A tryptophan on one of the helices of this bacterial target, annotated as a superoxide dismutase from Pseudomonadota, offered a binder both a broad aromatic ring and a hydrogen-bond donor. The binder was a nanobody of 123 residues, numbered here sequentially rather than by an antibody scheme. Every structure and binding outcome below came from prediction, and none from an experiment.

Target sequence: MKTFVILTRRADGAAEHFKRLAKPEVLHVWQGFADGIVRAVHGLVAGPGAAFELESATFEEARDYIEALPYVRENLLHVQYCALKPFSDYEKLVSA

Starting nanobody: QVQLVESGGGLVQAGGSLRLSCAASGSIYSIAVAGWYRQAPGKERELVAAIADDDSTIYADSVKGRFTISRDNAKNTVYLQMNSLKPEDTAVYYCNFLVIRRDEGWEEYRLYWGKGTPVTVSS

Modelled complex:
Amino acid sequence: MKTFVILTRRADGAAEHFKRLAKPEVLHVWQGFADGIVRAVHGLVAGPGAAFELESATFEEARDYIEALPYVRENLLHVQYCALKPFSDYEKLVSA
Amino acid sequence: QVQLVESGGGLVQAGGSLRLSCAASGSIYSIAVAGWYRQAPGKERELVAAIADDDSTIYADSVKGRFTISRDNAKNTVYLQMNSLKPEDTAVYYCNFLVIRRDEGWEEYRLYWGKGTPVTVSS
């Protein structure tokens, strides 16, 4: 299943914590790509943050991966999960 | 377009050493992480080592103290020094680069894989 995750920087996060954890963070992301759970990561135009495209067997696997990110474990980011299914709503509109 | 080419593999006796190289060709914007995986016949591909752009490293427990990863940023090349080799290290070794790509108005991360270089450690 596919999950999109939006991660945005908390306003009260100290820059020193982000700097200290930056390399553990990118290594965790690299591992996610290499293991196939991370399919894409993009920066956000509006401000500091990222959008992750995840692929996993369950939502819990996606959540567990994201919760293990150093920035997330240290509560430096707001996290929004969007679990996805194949889009079929146009077919439902015709049927309804 | 990024192509990764591994070199330095081959046949070596147990206790010996090899140095693997992985060089990127083509235009590369920025490399966030470079790493090595290996796959023995009939086995799952496994992490060996990785190095980030600040030279921080990780190693699989099975290779700690024997293998050293390093990089040469000027050459877009990553190296794996493999010492005290064991028959259990026999595998195809794959490098990968996590590359940051930036175009006007957006950025993304992409993982590129090399084709692999075989390493055989005989007793």

At the start, the binder's V33, Y37, L47, A50, N96 and L98 surrounded that tryptophan, the target's W30. CDR2 reached the target's K23, while CDR3 covered its F33 and ran along the strand carrying V41 and H42. Each round changed several binder residues in the working design, the best found up to then, and was judged against it.

Round 1 made the CDR3 changes L98R and G105T, which were predicted to be highly damaging. L98 had rested against the target's W30 and F33, whereas G105 only grazed its V45. The model could not place the variant reliably. A charged arginine would be a poor match for that aromatic surface, although the two changes were not separated. The starting design stayed.

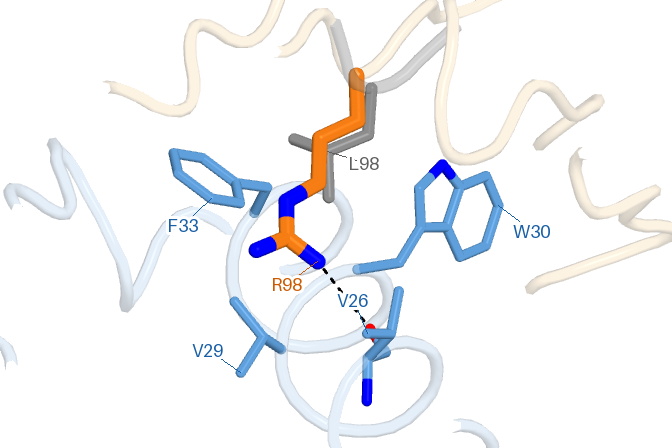
L98R beside the target's V26, V29, W30 and F33, with the old side chain gray, the new one orange and target residues blue. Dashes in these pictures mark polar contacts in a single prediction; the text counts only contacts that most of the models share.

Round 2 combined S56D in CDR2 with R102K, Y109L and R110M in CDR3, and computed binding went up. Where serine had hardly reached the target's K23, D56 formed a salt bridge. The binder's D54 took over another from D53, its A52 met K23, and its I58 met the target's L27. L109 preserved the tyrosine's contacts with the target's F33 and V41, including a backbone hydrogen bond to V41. M110 brushed the target's F33 and R39, and K102 made no lasting contact. Better charge pairing was a plausible contributor, and all four changes entered the working design.

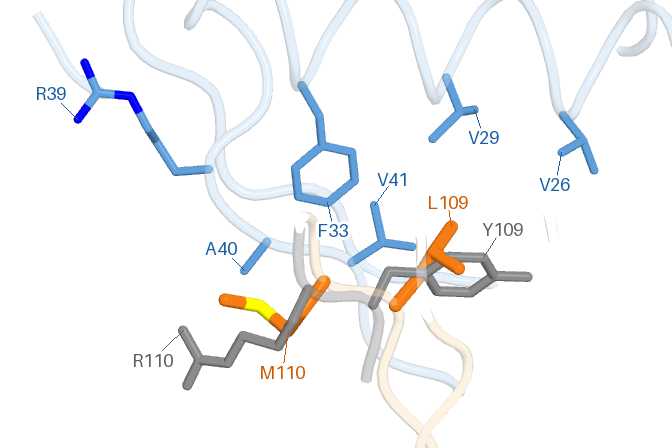
Y109L and R110M with the target's V26, V29, F33, R39, A40 and V41.

Round 3 tried L98V and L109K in CDR3, a pair predicted to diminish binding sharply. Both leucines had touched the target's F33, with L98 also against W30 and L109 against V41. No dependable complex emerged. Valine may have been too short, or lysine too polar for these hydrophobic neighbors, and both were discarded.

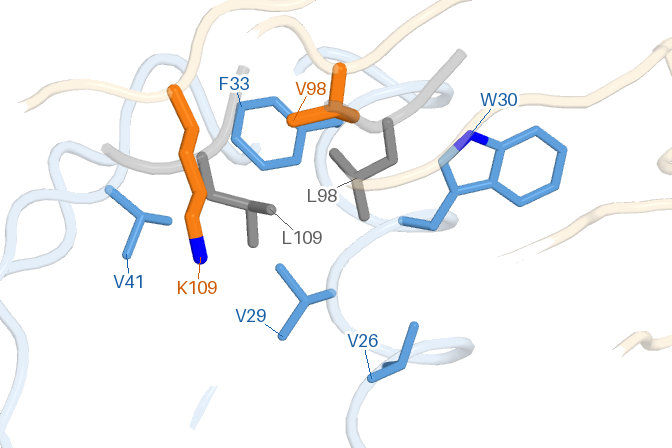
L109K and L98V with the target's V26, V29, W30, F33 and V41.

In round 4, E107N and E108L in CDR3 were computed to be unfavorable. E107 had made a backbone hydrogen bond with the target's G43, but N107 only skimmed H42 and G43. L108 still lay against the target's H42, without the glutamate's hydrogen bond. Losing these polar links to the strand probably mattered, and the glutamates were retained.

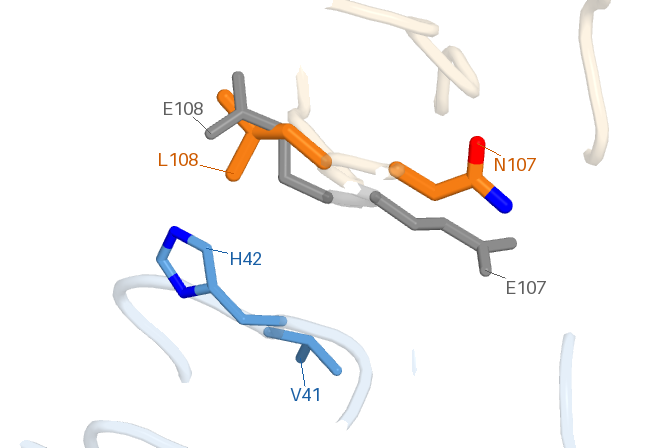
E108L and E107N next to the target's V41 and H42.

Round 5 paired A52N in CDR2 with L109F in CDR3, and computed binding went down steeply. A52 had touched the target's K23, and L109 its F33 and V41, but the variant's position was too uncertain to read. Since tyrosine had fitted at 109 earlier, ring size alone was an unconvincing explanation. A polar asparagine at 52 was another possible cause. Neither change was kept.

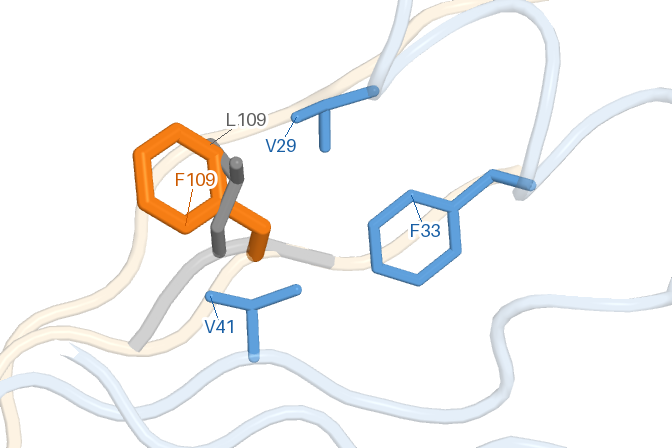
L109F among the target's V29, F33 and V41.

Round 6 introduced G35K at the end of CDR1 and D54E, D56E and I58L in CDR2, together predicted to be very harmful. G35 had sat just within reach of the target's W30, the aspartates had paired with its K23, and I58 had touched its L27. The model found no convincing arrangement. Lysine might have crowded W30, or the longer glutamates might have fitted K23 poorly despite their unchanged charge. The set was dropped.

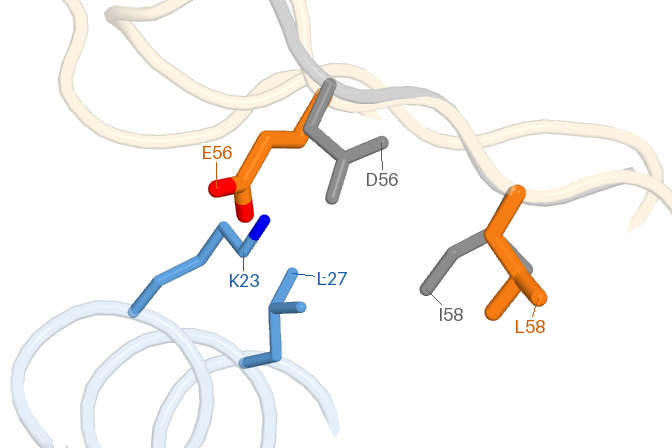
D56E and I58L near the target's K23 and L27, with the variant laid onto the earlier design's pose.

Round 7 brought A52L in CDR2 and G105N in CDR3, which were predicted to boost binding. Alanine had reached only the target's K23, while leucine also met L27, which the binder's V33 no longer touched. A longer hydrophobic side chain could bridge that leucine and the carbon stem of the lysine. Position 105 had no steady contact before or after, making L52 the likelier contributor. Both were carried forward.

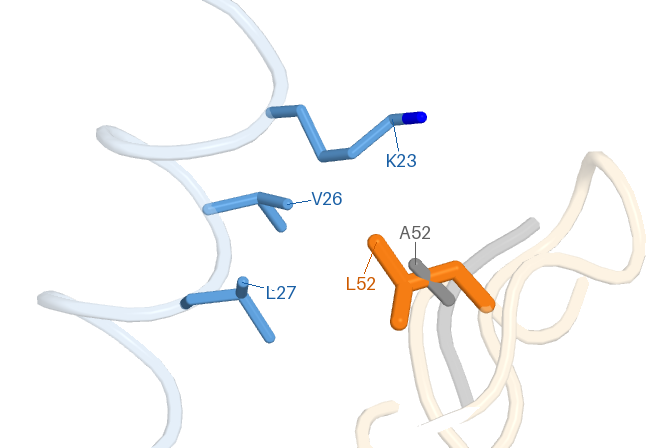
A52L alongside the target's K23, V26 and L27.

Round 8 tested A34M in CDR1 and M110G in CDR3, and the pair was predicted to be tolerated, with no clear gain. Binder position 34 stayed clear of the target. M110 had by now settled against the target's A40, whereas glycine merely brushed F33. Elsewhere, the binder's Y37 gained a hydrogen bond to the target's Q31, and its V33 lost touch with the target's V26. Gains and losses may have canceled, and the working design stood.

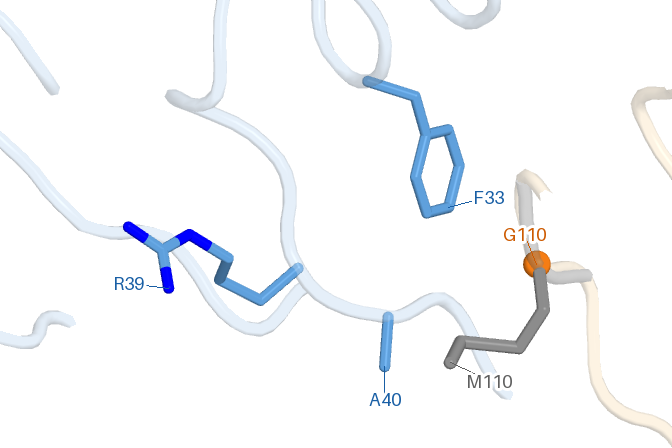
M110G with the target's F33, R39 and A40.

Round 9 repeated A34M, this time with I100L in CDR3, and was computed to be favorable. Neither position made steady contact with the target before or after. The binder's E107 drew against the target's G43, while its V33 and L109 lost side-chain contact with the target's V26 and F33, respectively. These shifts did not explain the gain, which might have come from support within the nanobody. Both changes joined the working design.

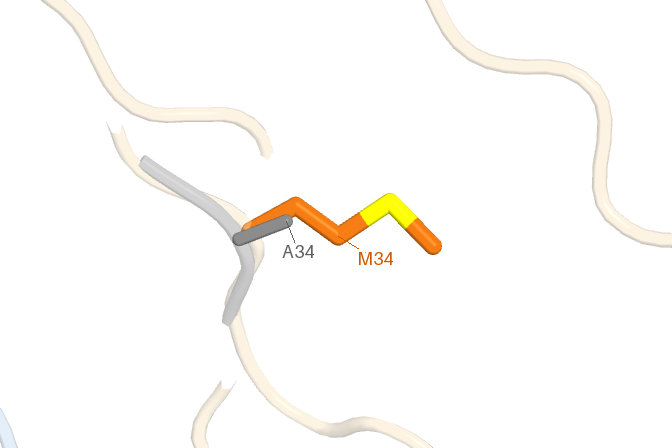
A34M in the binder, with no target residue close enough to be drawn.

In round 10, D56N in CDR2 and N96L in CDR3 were predicted to be strongly damaging. The neutral N56 lost the salt bridge to the target's K23. L96 still touched the target's W30, but could not accept a hydrogen bond as asparagine had. New contacts from the binder's D54 to K23 and its L109 to the target's V41 apparently could not compensate. Side chains of similar size seemed to be poor substitutes without the matching chemistry, and both were rejected.

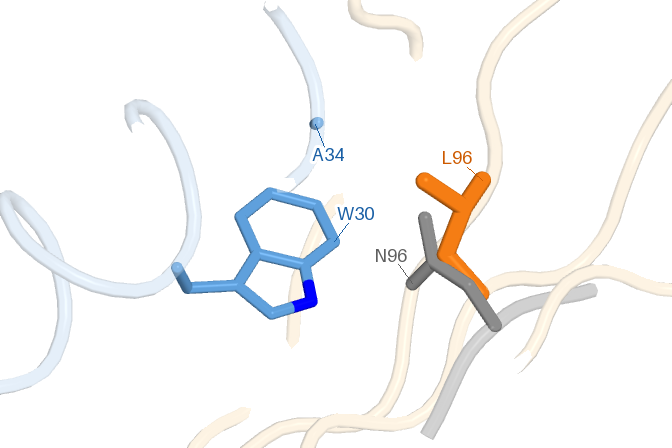
N96L beside the target's W30 and A34.

Round 11 combined G35K in CDR1, L52F and D54A in CDR2, and L111S in CDR3, and computed binding went far down. The variant had no trustworthy placement. It put bulk near the target's W30, enlarged the side chain lying on K23 and L27, removed an acidic partner of K23, and shrank the leucine covering the target's F33 and A34. Any of these could have hurt, and none was adopted.

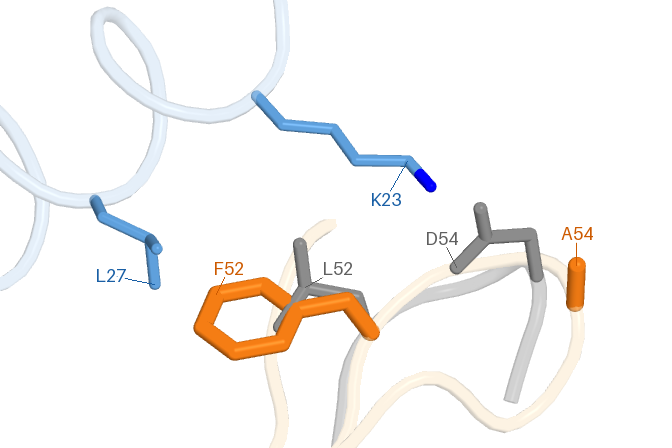
L52F and D54A near the target's K23 and L27, with the variant laid onto the earlier design's pose.

Round 12 made M34S in CDR1 and M110G in CDR3, which were predicted to diminish binding. Position 34 again had no steady target contact. Glycine gave up the methionine's contact with the target's A40 and only grazed F33, though the binder's L109 returned to F33. Because M110G had been tolerated alongside M34 in round 8, the serine came under suspicion, perhaps for supporting the fold less well. Both methionines stayed.

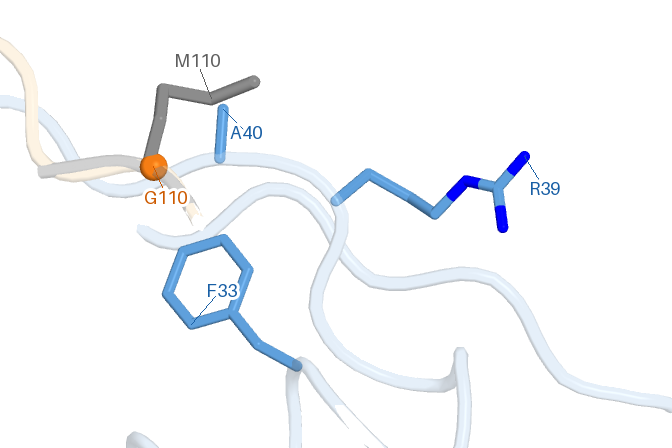
M110G near the target's F33, R39 and A40.

Round 13 tried G35I in CDR1 with E108F in CDR3, and the result was computed to be strongly unfavorable. I35 pressed against the target's W30, and F108 lay on its H42 as glutamate had. The binder's V33 regained the target's V26, but its Y37, A50 and L52 lost contact with the target's A34, W30 and L27, respectively. Isoleucine may have wedged the helix away from these partners, so that a new contact cost established ones. The variant was set aside.

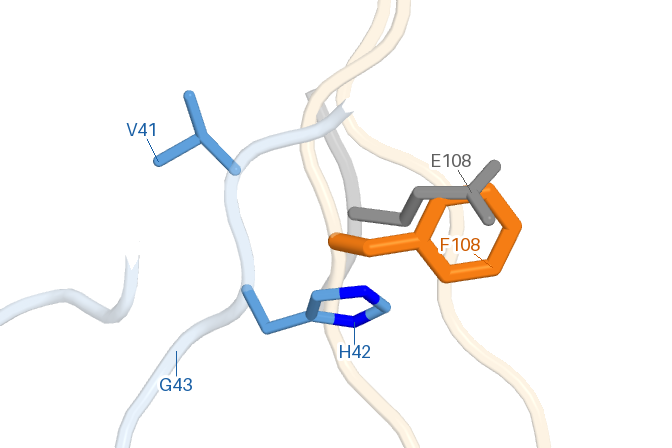
E108F with the target's V41, H42 and G43.

Round 14 brought G35L in CDR1, L52V and I58Y in CDR2, and E108S in CDR3, predicted together to be severely harmful. The original residues had bordered the target's W30, K23, L27 and H42, and the model could not settle on a complex without them. Every variant with a side chain at binder position 35 had fared much worse in the predictions, suggesting that W30 needed the space, though other changes always came along. The working design was left as it was.

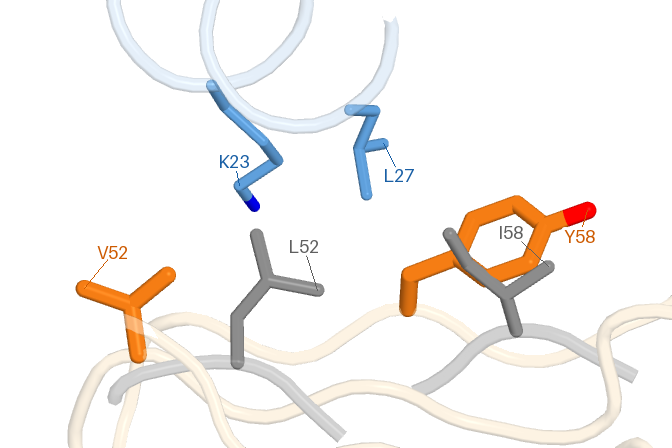
L52V and I58Y beside the target's K23 and L27.

With N96K and L111E in CDR3, round 15 saw computed binding go down. K96 still touched the target's W30, but its hydrogen bond now went to that residue's backbone. E111 kept contact with the target's F33 and lost its A34. The binder's L47 left W30, while its Y37 gained a hydrogen bond there, and its V33 and W106 reached the target's V26 and H42. Charges probably suited this largely nonpolar patch less well, and neither was kept.

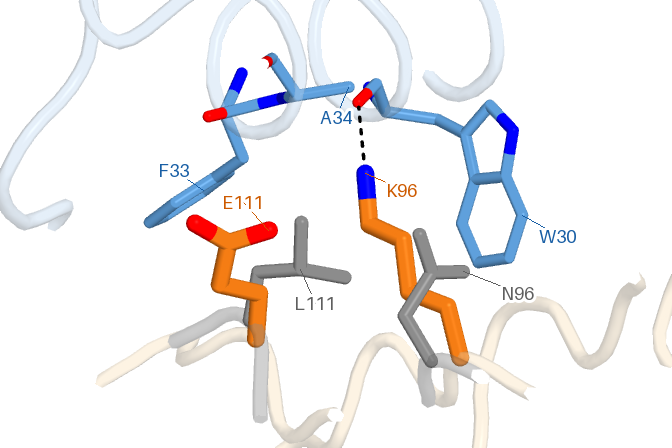
N96K and L111E with the target's W30, F33 and A34.

Round 16 tested D54S in CDR2 and E107R in CDR3, which were predicted to be harmful. Serine lost the aspartate's salt bridge to the target's K23. R107 kept the backbone hydrogen bond to the target's G43, which needs no particular side chain, but no longer nestled against that residue. The missing charge pair was a likely cost, and both changes were declined.

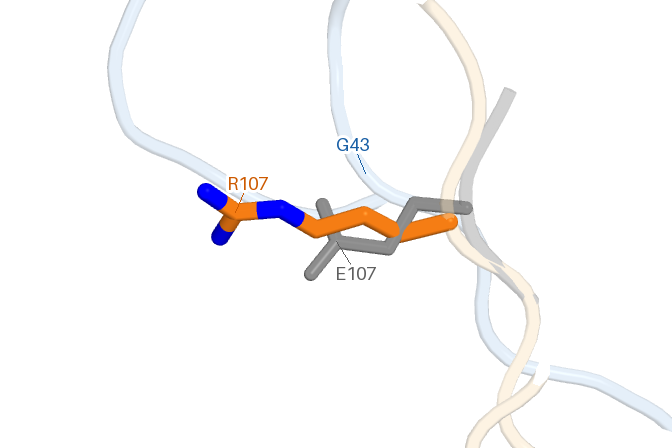
E107R next to the target's G43.

The best design was the one from round 9, with a confidently modelled interface and predicted binding far better than the start. It carried A34M, A52L, S56D, I100L, R102K, G105N, Y109L and R110M.

Final nanobody: QVQLVESGGGLVQAGGSLRLSCAASGSIYSIAVMGWYRQAPGKERELVAAILDDDDTIYADSVKGRFTISRDNAKNTVYLQMNSLKPEDTAVYYCNFLVLRKDENWEELMLYWGKGTPVTVSS

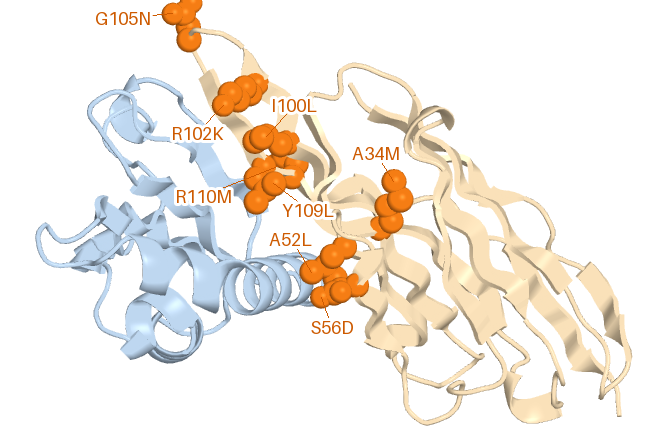
The whole final complex, with the target pale blue, the binder pale orange and the side chains that differ from the start as orange spheres.

Although no change was tested alone, the predictions favored a consistent pattern. The target's W30 was best enclosed by the binder's V33, Y37, L47, A50 and L98, with N96 supplying a hydrogen bond and G35 leaving room. Leucines at binder positions 98 and 111 covered the target's F33, and Y37, L111 and W113 met its A34. The target's K23 suited aspartates at binder positions 54 and 56, with aliphatic L52 and I58 against the neighboring L27. Along the target's strand, the binder's E107 and L109 made backbone hydrogen bonds to G43 and V41, while E108 lay on H42 and M110 on A40. The predictions disfavored variants that added bulk at binder position 35, put charges at 96, 98, 109 or 111, removed an acidic partner of K23, or gave up the hydrogen bonding of N96 and of the CDR3 backbone.